# Substitutions in a minibinder against a Eurybiavirus DUF7294 protein

The binder covered a largely hydrophobic surface on the DUF7294 domain-containing protein from Eurybiavirus. That surface comprised the N-terminal helix and its flanking loops, one face of a later helix, and the edge of a β-strand. The 88-residue binder met it with four helices, their loops and a short C-terminal strand.

Target sequence: MLSLYNVLSILLMFYDEQETLEKVIVDIPSRTFTIVSDKGDTKKISCNPDQFMRVLEVVREMVPVTDVSYV

Starting binder sequence: NNAEYSDVSEEEVQEAVDKLKRRGMSDEEVEELLDFLKKIKNVDSEEERYREVVPFLNRMFAGQGLLGRLGARIGEQLLDDPFSFESN

Predicted complex (target, then binder):
């Protein structure tokens, strides 16, 4: 079920004109992504298995392979 | 019925708006967000709600760098179930 809370959370997590991406750290056992900005801020996202697979595909499509690391 | 589609309070929305303004969201972008939230809570189909949300996120993030655009694409994948996040 689509949640408006999730929409706001996405905006609150990622909307910031002053930050850009440095790297993404993927933790497969915990299904967790750590997104690191150029300012040193981190954003952690924990996913269920289906979400993890979909988000991983997005990360691999958009983030240069040299900026993705695995735990 | 409306409670199923109104899972955020007006107070939660205002708190989010205040934070987003501090991050650079313009008054015009804020109005677009508020109009979207009002529109989507009256949509009666989950498929239709998804069809409205994806273009909205793309519009809001269109001028952002890779972090924001990645965030919009990630967010599209997370709309269907609860997820947890934290930032420092």
């Amino acid at each position: 079920m689509l949640s408006l809370y999730n929409v706001l959370s996405i905006l609150l997590m990622f909307y910031d004109e002053q930050e850009t991406l440095e790297k993404v750290i993927v933790d497969i056992p915990s299904r967790t992504f750590t997104i690191v900005s150029d300012k040193g801020d981190t954003k952690k996202i924990s996913c269920n298995p289906d979400q993890f697979m979909r988000v991983l595909e997005v990360v691999r499509e958009m983030v240069p392979v040299t900026d993705v690391s695995y735990v | 019925n409306n409670a199923e589609y109104s899972d955020v309070s007006e107070e939660e929305v205002q708190e989010a708006v205040d934070k987003l303004k501090r991050r650079g969201m313009s008054d015009e972008e804020v109005e677009e967000l508020l109009d979207f939230l009002k529109k989507i809570k009256n949509v009666d189909s989950e498929e239709e709600r998804y069809r409205e949300v994806v273009p909205f996120l793309n519009r809001m993030f269109a001028g952002q760098g890779l972090l924001g655009r990645l965030g919009a694409r990630i967010g599209e994948q997370l709309l269907d179930d609860p997820f947890s996040f934290e930032s420092n």

All structures and binding outcomes described here were computed by structure prediction rather than measured. Each variant was compared with the parent sequence, meaning the best design up to that point. Target residues are labelled as such, and all others belong to the binder.

## 1. Glu29Lys

Predicted affinity following Glu29Lys, with the parent sequence as reference, was about the same. Glu29, in helix 2, had hydrogen-bonded to target Tyr15 while lying near the like charge of target Glu17. Lysine packed against the tyrosine instead. The lost bond and the relieved repulsion may have offset each other, and the substitution was not kept.

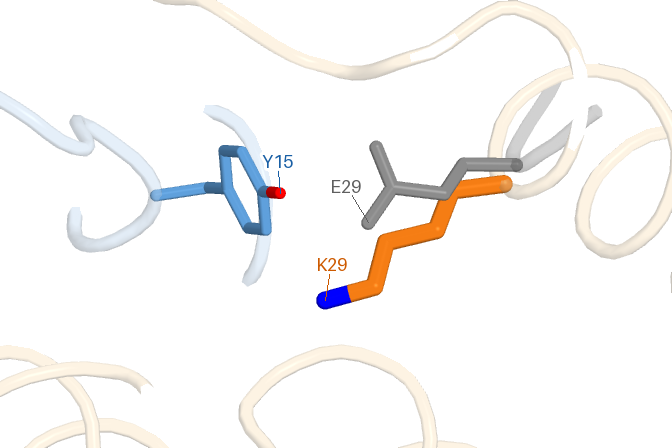
Glu29Lys beside target Tyr15, with the old side chain in gray, the new one in orange and the target in blue. Throughout, dashed lines are the polar contacts of just the one model drawn; the text goes by what most predictions agree on, which may be fewer bonds.

## 2. Met25Gln/Phe61His

Met25Gln/Phe61His was predicted to be strongly affinity-reducing. Met25, in a loop, had rested on target Tyr15, whereas glutamine made no lasting contact. Phe61, in helix 3, had covered target Ile10, Leu11, Phe14 and Tyr15, of which histidine reached only Phe14. Polar side chains probably suited this hydrophobic patch poorly, although neither substitution was tested alone.

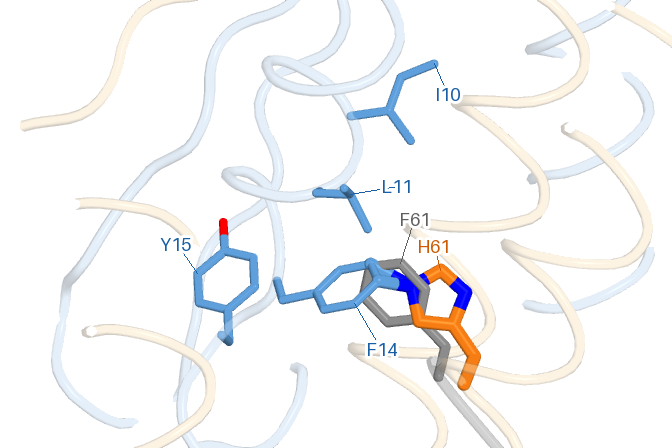
Phe61His with target Ile10, Leu11, Phe14 and Tyr15.

## 3. Arg23Trp/Ile74Pro

With Arg23Trp/Ile74Pro, the binder was predicted to bind far worse, and it could not be placed reliably on the target. Arg23, in helix 1, had hydrogen-bonded to the backbone of target Leu12, and Ile74, in helix 4, had touched target Val55. Proline tends to disrupt helices and tryptophan is bulky, so either could have been responsible.

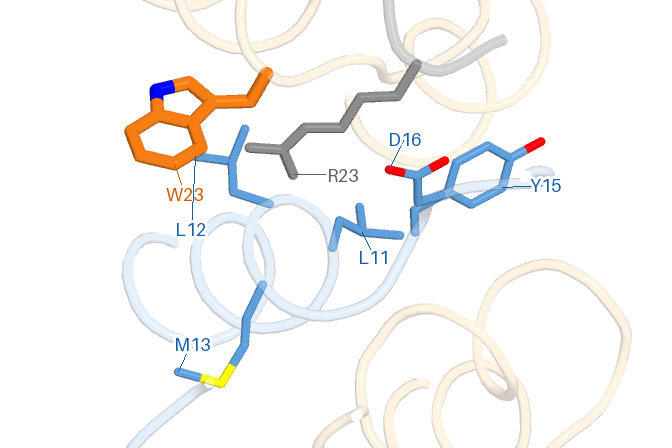
Arg23Trp laid onto the parent's pose, near target Leu12, Tyr15 and Asp16.

## 4. Phe56Tyr/Leu70Arg

Predicted affinity fell sharply following Phe56Tyr/Leu70Arg, and the position of the binder became uncertain. Phe56, in helix 3, had only grazed target Val7 and Leu11. Leu70, in helix 4, had nestled against target Leu21, Met62 and Val63. A charge among these nonpolar residues was a plausible cause, but the added tyrosine hydroxyl could not be excluded.

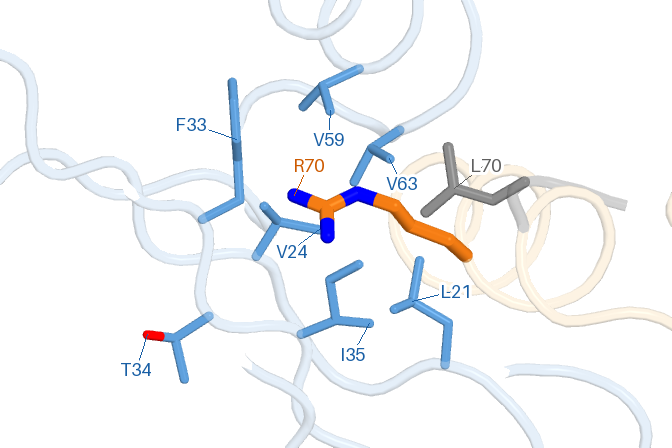
Leu70Arg laid onto the parent's pose, near target Leu21, Val59 and Val63.

## 5. Arg23Lys

Arg23Lys was predicted to be affinity-enhancing. Lysine retained the positive charge, the packing on target Leu12 and the hydrogen bond to its backbone, but gave up contact with target Tyr15 and Asp16. Farther away, Leu78 reached target Cys47, Leu79 reached target Asn6, and Asp80 hydrogen-bonded to target Gln51. The local contacts did not explain the gain, which may have reflected better seating of the binder as a whole. This variant became the parent sequence.

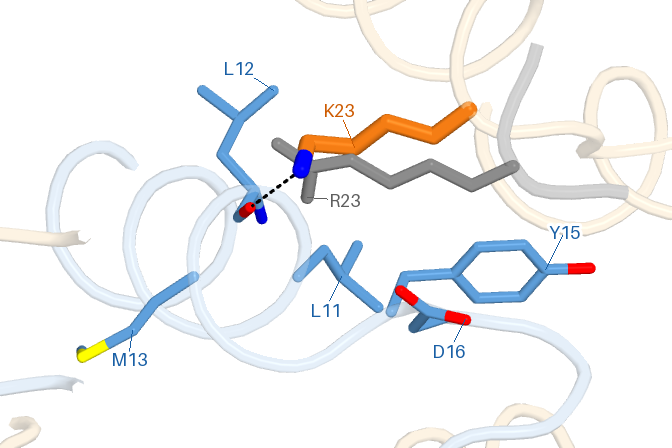
Arg23Lys with target Leu12, Tyr15 and Asp16.

## 6. Val53Met

The binder carrying Val53Met was expected to bind less well. Valine, in helix 3, had touched target Leu2, and methionine extended to target Leu4 and Val7 as well. However, Asp7 lost its hydrogen bonds to target Ser3 and the backbone of target Tyr5. The longer side chain may have disturbed the fit around the target's N-terminus.

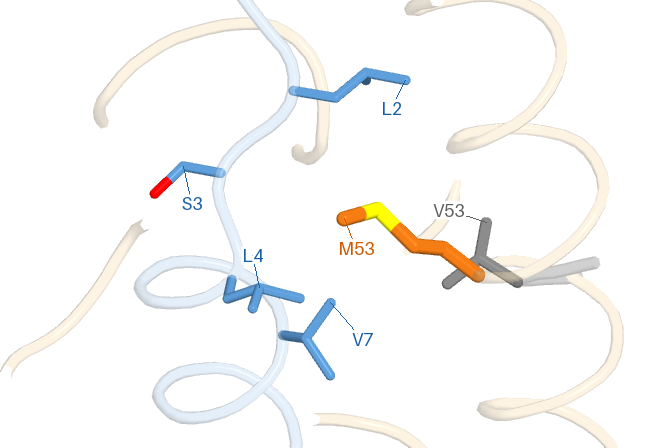
Val53Met with target Leu2, Ser3, Leu4 and Val7.

## 7. Val8Thr/Asn88Asp

Relative to the parent sequence, Val8Thr/Asn88Asp lowered the computed affinity. In the N-terminal loop, threonine exchanged valine's packing on target Leu4 and Tyr5 for a backbone-directed hydrogen bond to the latter, and neighboring Asp7 let go of target Ser3. At the C-terminus, aspartate kept the backbone pairing with target Thr42 and added a hydrogen bond. The losses clustered near position 8, which suggested, without proving, that threonine was the costlier change.

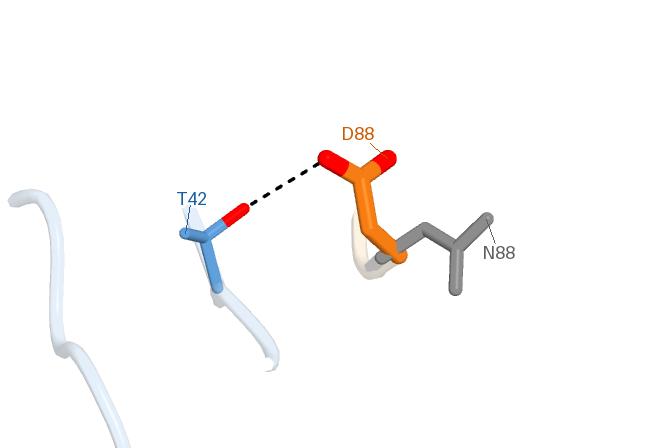
Asn88Asp beside target Thr42.

## 8. Leu79Val

Leu79Val was classed as affinity-reducing in the prediction. Leu79, in the loop after helix 4, had packed against target Leu2, Asn6 and Val7 while pairing its backbone with target Ser3. Valine preserved the pairing and the Leu2 contact but no longer touched the other residues, suggesting that leucine's reach mattered.

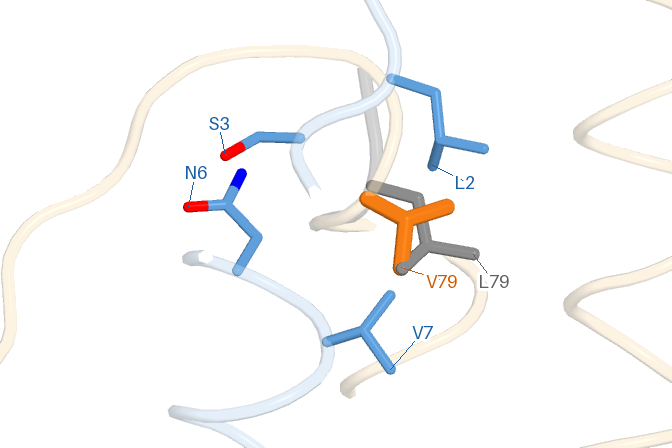
Leu79Val with target Leu2, Ser3, Asn6 and Val7.

## 9. Phe56Asn

When Phe56Asn was made, predicted binding became much weaker. The ring had lain against target Leu11 in this parent, whereas asparagine found no stable partner. Lys23 and Leu33 also lost packing on target Leu12 and Leu8, respectively. The penalty was large for so modest a contact, so phenylalanine may also have supported the binder's own helical packing.

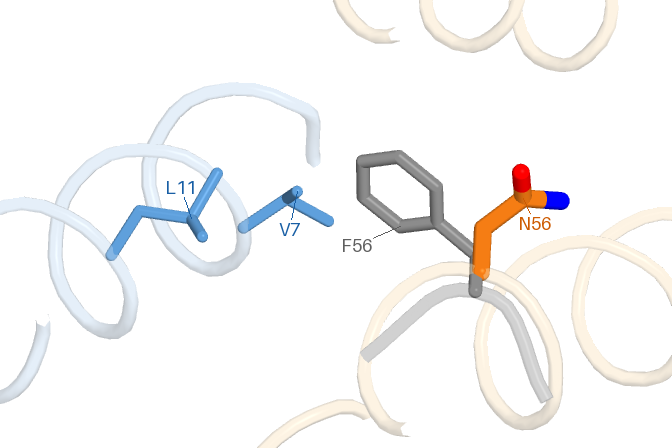
Phe56Asn near target Val7 and Leu11.

## 10. Leu78Phe/Leu79Tyr

Modelled affinity decreased following Leu78Phe/Leu79Tyr. Phenylalanine kept the packing on target Ile45, Cys47, Gln51 and Val55, but the backbone hydrogen bond from position 78 to target Asn6 disappeared. Tyrosine lost all of Leu79's packing, and its backbone paired with target Leu2 instead of Ser3. Together, the rings appeared to shift the loop.

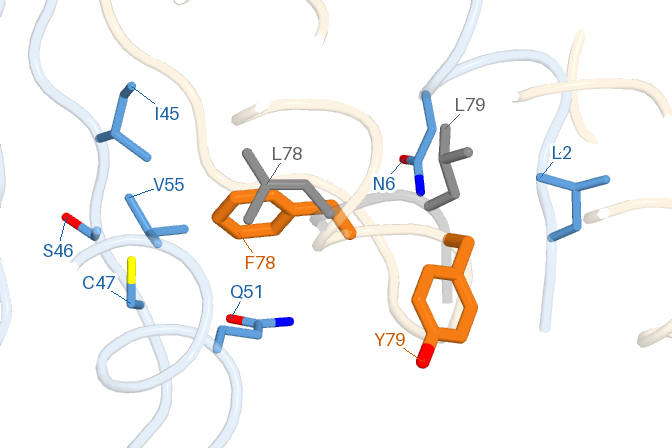
Leu78Phe/Leu79Tyr with target Leu2, Asn6, Ile45, Cys47, Gln51 and Val55.

## 11. Glu12Ser

Glu12Ser was predicted to be affinity-reducing. Neither side chain at this helix 1 position contacted the target consistently, so direct contacts did not explain the result. Asp7 lost its hold on target Ser3 and the backbone of target Leu4. Serine favors helices less than glutamate does and may have loosened this end of the binder.

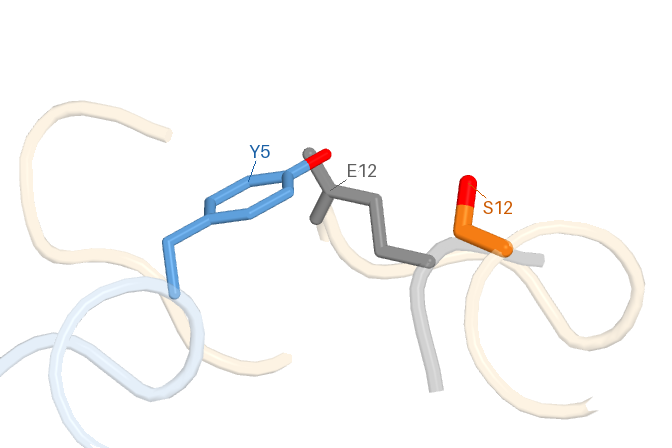
Glu12Ser near target Tyr5.

## 12. Glu46Thr

With Glu46Thr, the binder was expected to bind worse. Glu46, in helix 3, had packed on target Met1 and Leu2 and hydrogen-bonded to the backbone of the latter. Threonine only brushed them, probably because it was too short. Arg49 formed a hydrogen bond to the same backbone, but Leu79 lost contact with target Asn6 and Val7.

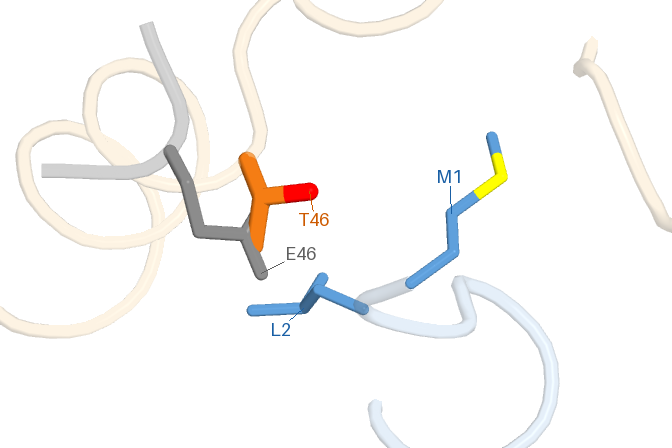
Glu46Thr with target Met1 and Leu2.

## 13. Leu67Arg

Computed affinity following Leu67Arg dropped below that of the parent sequence. Leu67, in helix 4, had touched target Phe14, Glu19, Thr20 and Leu21. Arginine retained packing on the last two and hydrogen-bonded to the backbone of target Met13 and Phe14. These bonds apparently did not repay the cost of placing a charge in a partly hydrophobic site.

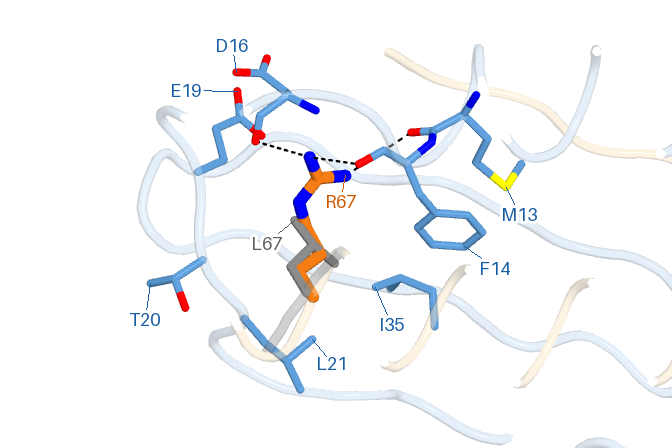
Leu67Arg with target Met13, Phe14, Glu19, Thr20 and Leu21.

## 14. Leu66Phe/Phe85Leu

The prediction for Leu66Phe/Phe85Leu was affinity-enhancing. In helix 4, phenylalanine kept leucine's contact with target Leu21 and extended to target Met62. In the C-terminal strand, leucine kept phenylalanine's contacts with target Ser9 and Met13 and added target Ile45. Either may have improved the hydrophobic fit, and their contributions were not separated. Both were carried into the new parent sequence.

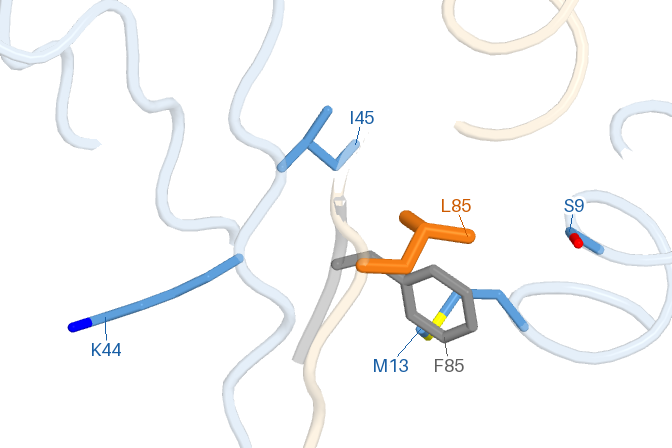
Phe85Leu with target Ser9, Met13, Lys44 and Ile45.

## 15. Gly71Glu

The binder bearing Gly71Glu was predicted to bind far worse. Gly71, in helix 4, had made only glancing contact with target Ile10 and Phe14. Glutamate formed a salt bridge with target Lys43, but Glu29 lost its hydrogen bond to target Tyr15 and Glu46 its packing on target Leu2. Glycine probably allowed a close approach that a long, charged side chain disturbed.

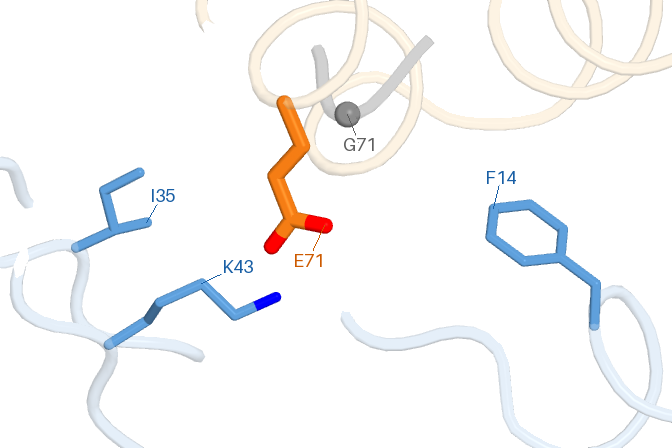
Gly71Glu with target Phe14, Ile35 and Lys43.

## 16. Leu79Val

Predicted affinity following Leu79Val, now with the newer parent sequence as reference, decreased. Valine again preserved the backbone pairing with target Ser3 and touched target Leu2, while losing target Asn6 and Val7. The preference for leucine thus held in both backgrounds.

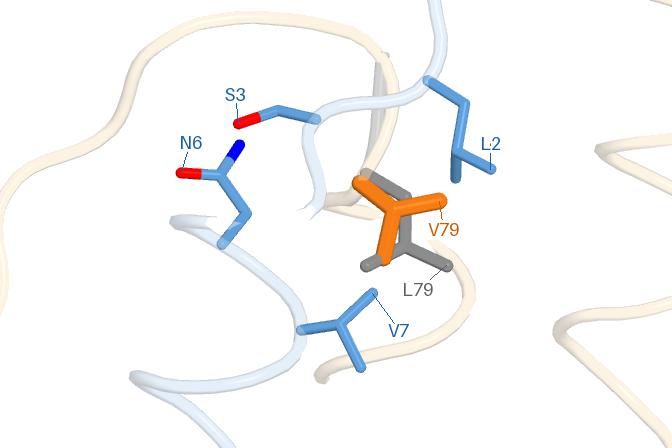
Leu79Val in the newer parent, with target Leu2, Ser3, Asn6 and Val7.

## 17. Leu79Ile

Leu79Ile was computed to be affinity-reducing. Isoleucine kept the pairing with target Ser3 and gained a backbone hydrogen bond to target Asn6. Like valine, however, it packed on target Leu2 in place of Asn6 and Val7. Since isoleucine matches leucine in size, shape seemed to matter: valine and isoleucine both branch next to the backbone, whereas leucine branches farther out.

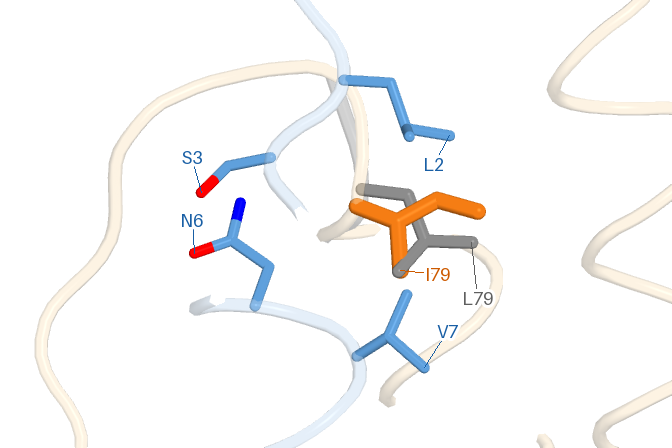
Leu79Ile with target Leu2, Ser3, Asn6 and Val7.

## 18. Leu79Ile/Glu86Pro

When Leu79Ile/Glu86Pro was made, the binder was expected to bind much worse. Isoleucine again shifted its packing to target Leu2. Glu86, in the C-terminal strand, had paired its backbone with target Lys44. Proline, which has no amide hydrogen, lost that bond and merely packed against target Met13 and Lys44. Leu79Ile alone had cost less, so the further decline probably came from interrupting the strand pairing.

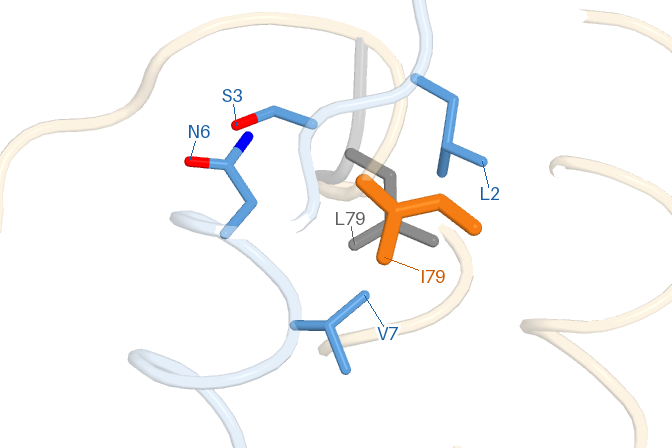
Leu79Ile from the double variant, with target Leu2, Ser3, Asn6 and Val7.

## The best design and what the target favored

The best design carried Arg23Lys/Leu66Phe/Phe85Leu. It was predicted to bind far better than the starting binder, and its interface was modelled with confidence.

Final binder sequence: NNAEYSDVSEEEVQEAVDKLKRKGMSDEEVEELLDFLKKIKNVDSEEERYREVVPFLNRMFAGQGFLGRLGARIGEQLLDDPFSLESN

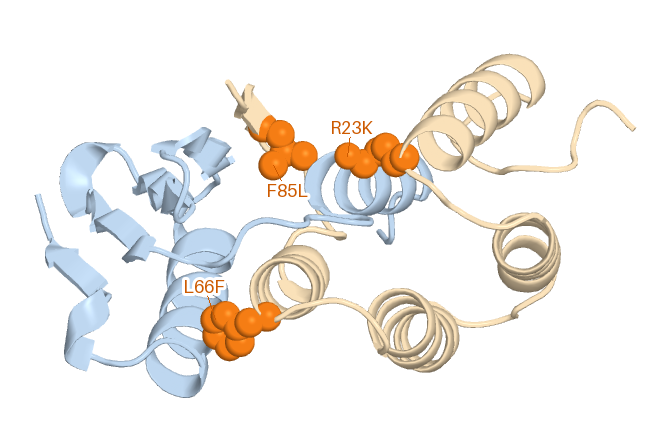
The final complex, with the target in pale blue, the binder in pale orange and the side chains that differ from the start as orange spheres.

The predictions favored hydrophobic cover along the target's first helix, supplied by Val8, Leu20, Leu33, Val53 and Phe61, with phenylalanine retained at position 56. Helix 4 was best served by nonpolar Phe66, Leu67 and Leu70 around target Leu21 and Met62, and by glycine at position 71. The following loop favored leucine at positions 78 and 79, the latter over both valine and isoleucine. The preferences at positions 8, 61, 66, 70, 78 and 85 rested on paired substitutions and were less certain.

Polar contacts framed this packing. Asp7 and the long side chain of Glu46 held the target's N-terminus, while Arg73 and Asp80 formed salt bridges with target Glu61 and Arg54, respectively. Lysine was favored over arginine at position 23, and glutamate over serine at position 12. Ser84, Glu86 and Asn88 paired their backbones with the target's strand, with Leu85 packed alongside.

The predictions argued against polar or charged residues in the hydrophobic patches, extra bulk at positions 53 and 71, and proline in the pairing strand. A new hydrogen bond or salt bridge did not by itself improve predicted binding when existing contacts were lost along with it.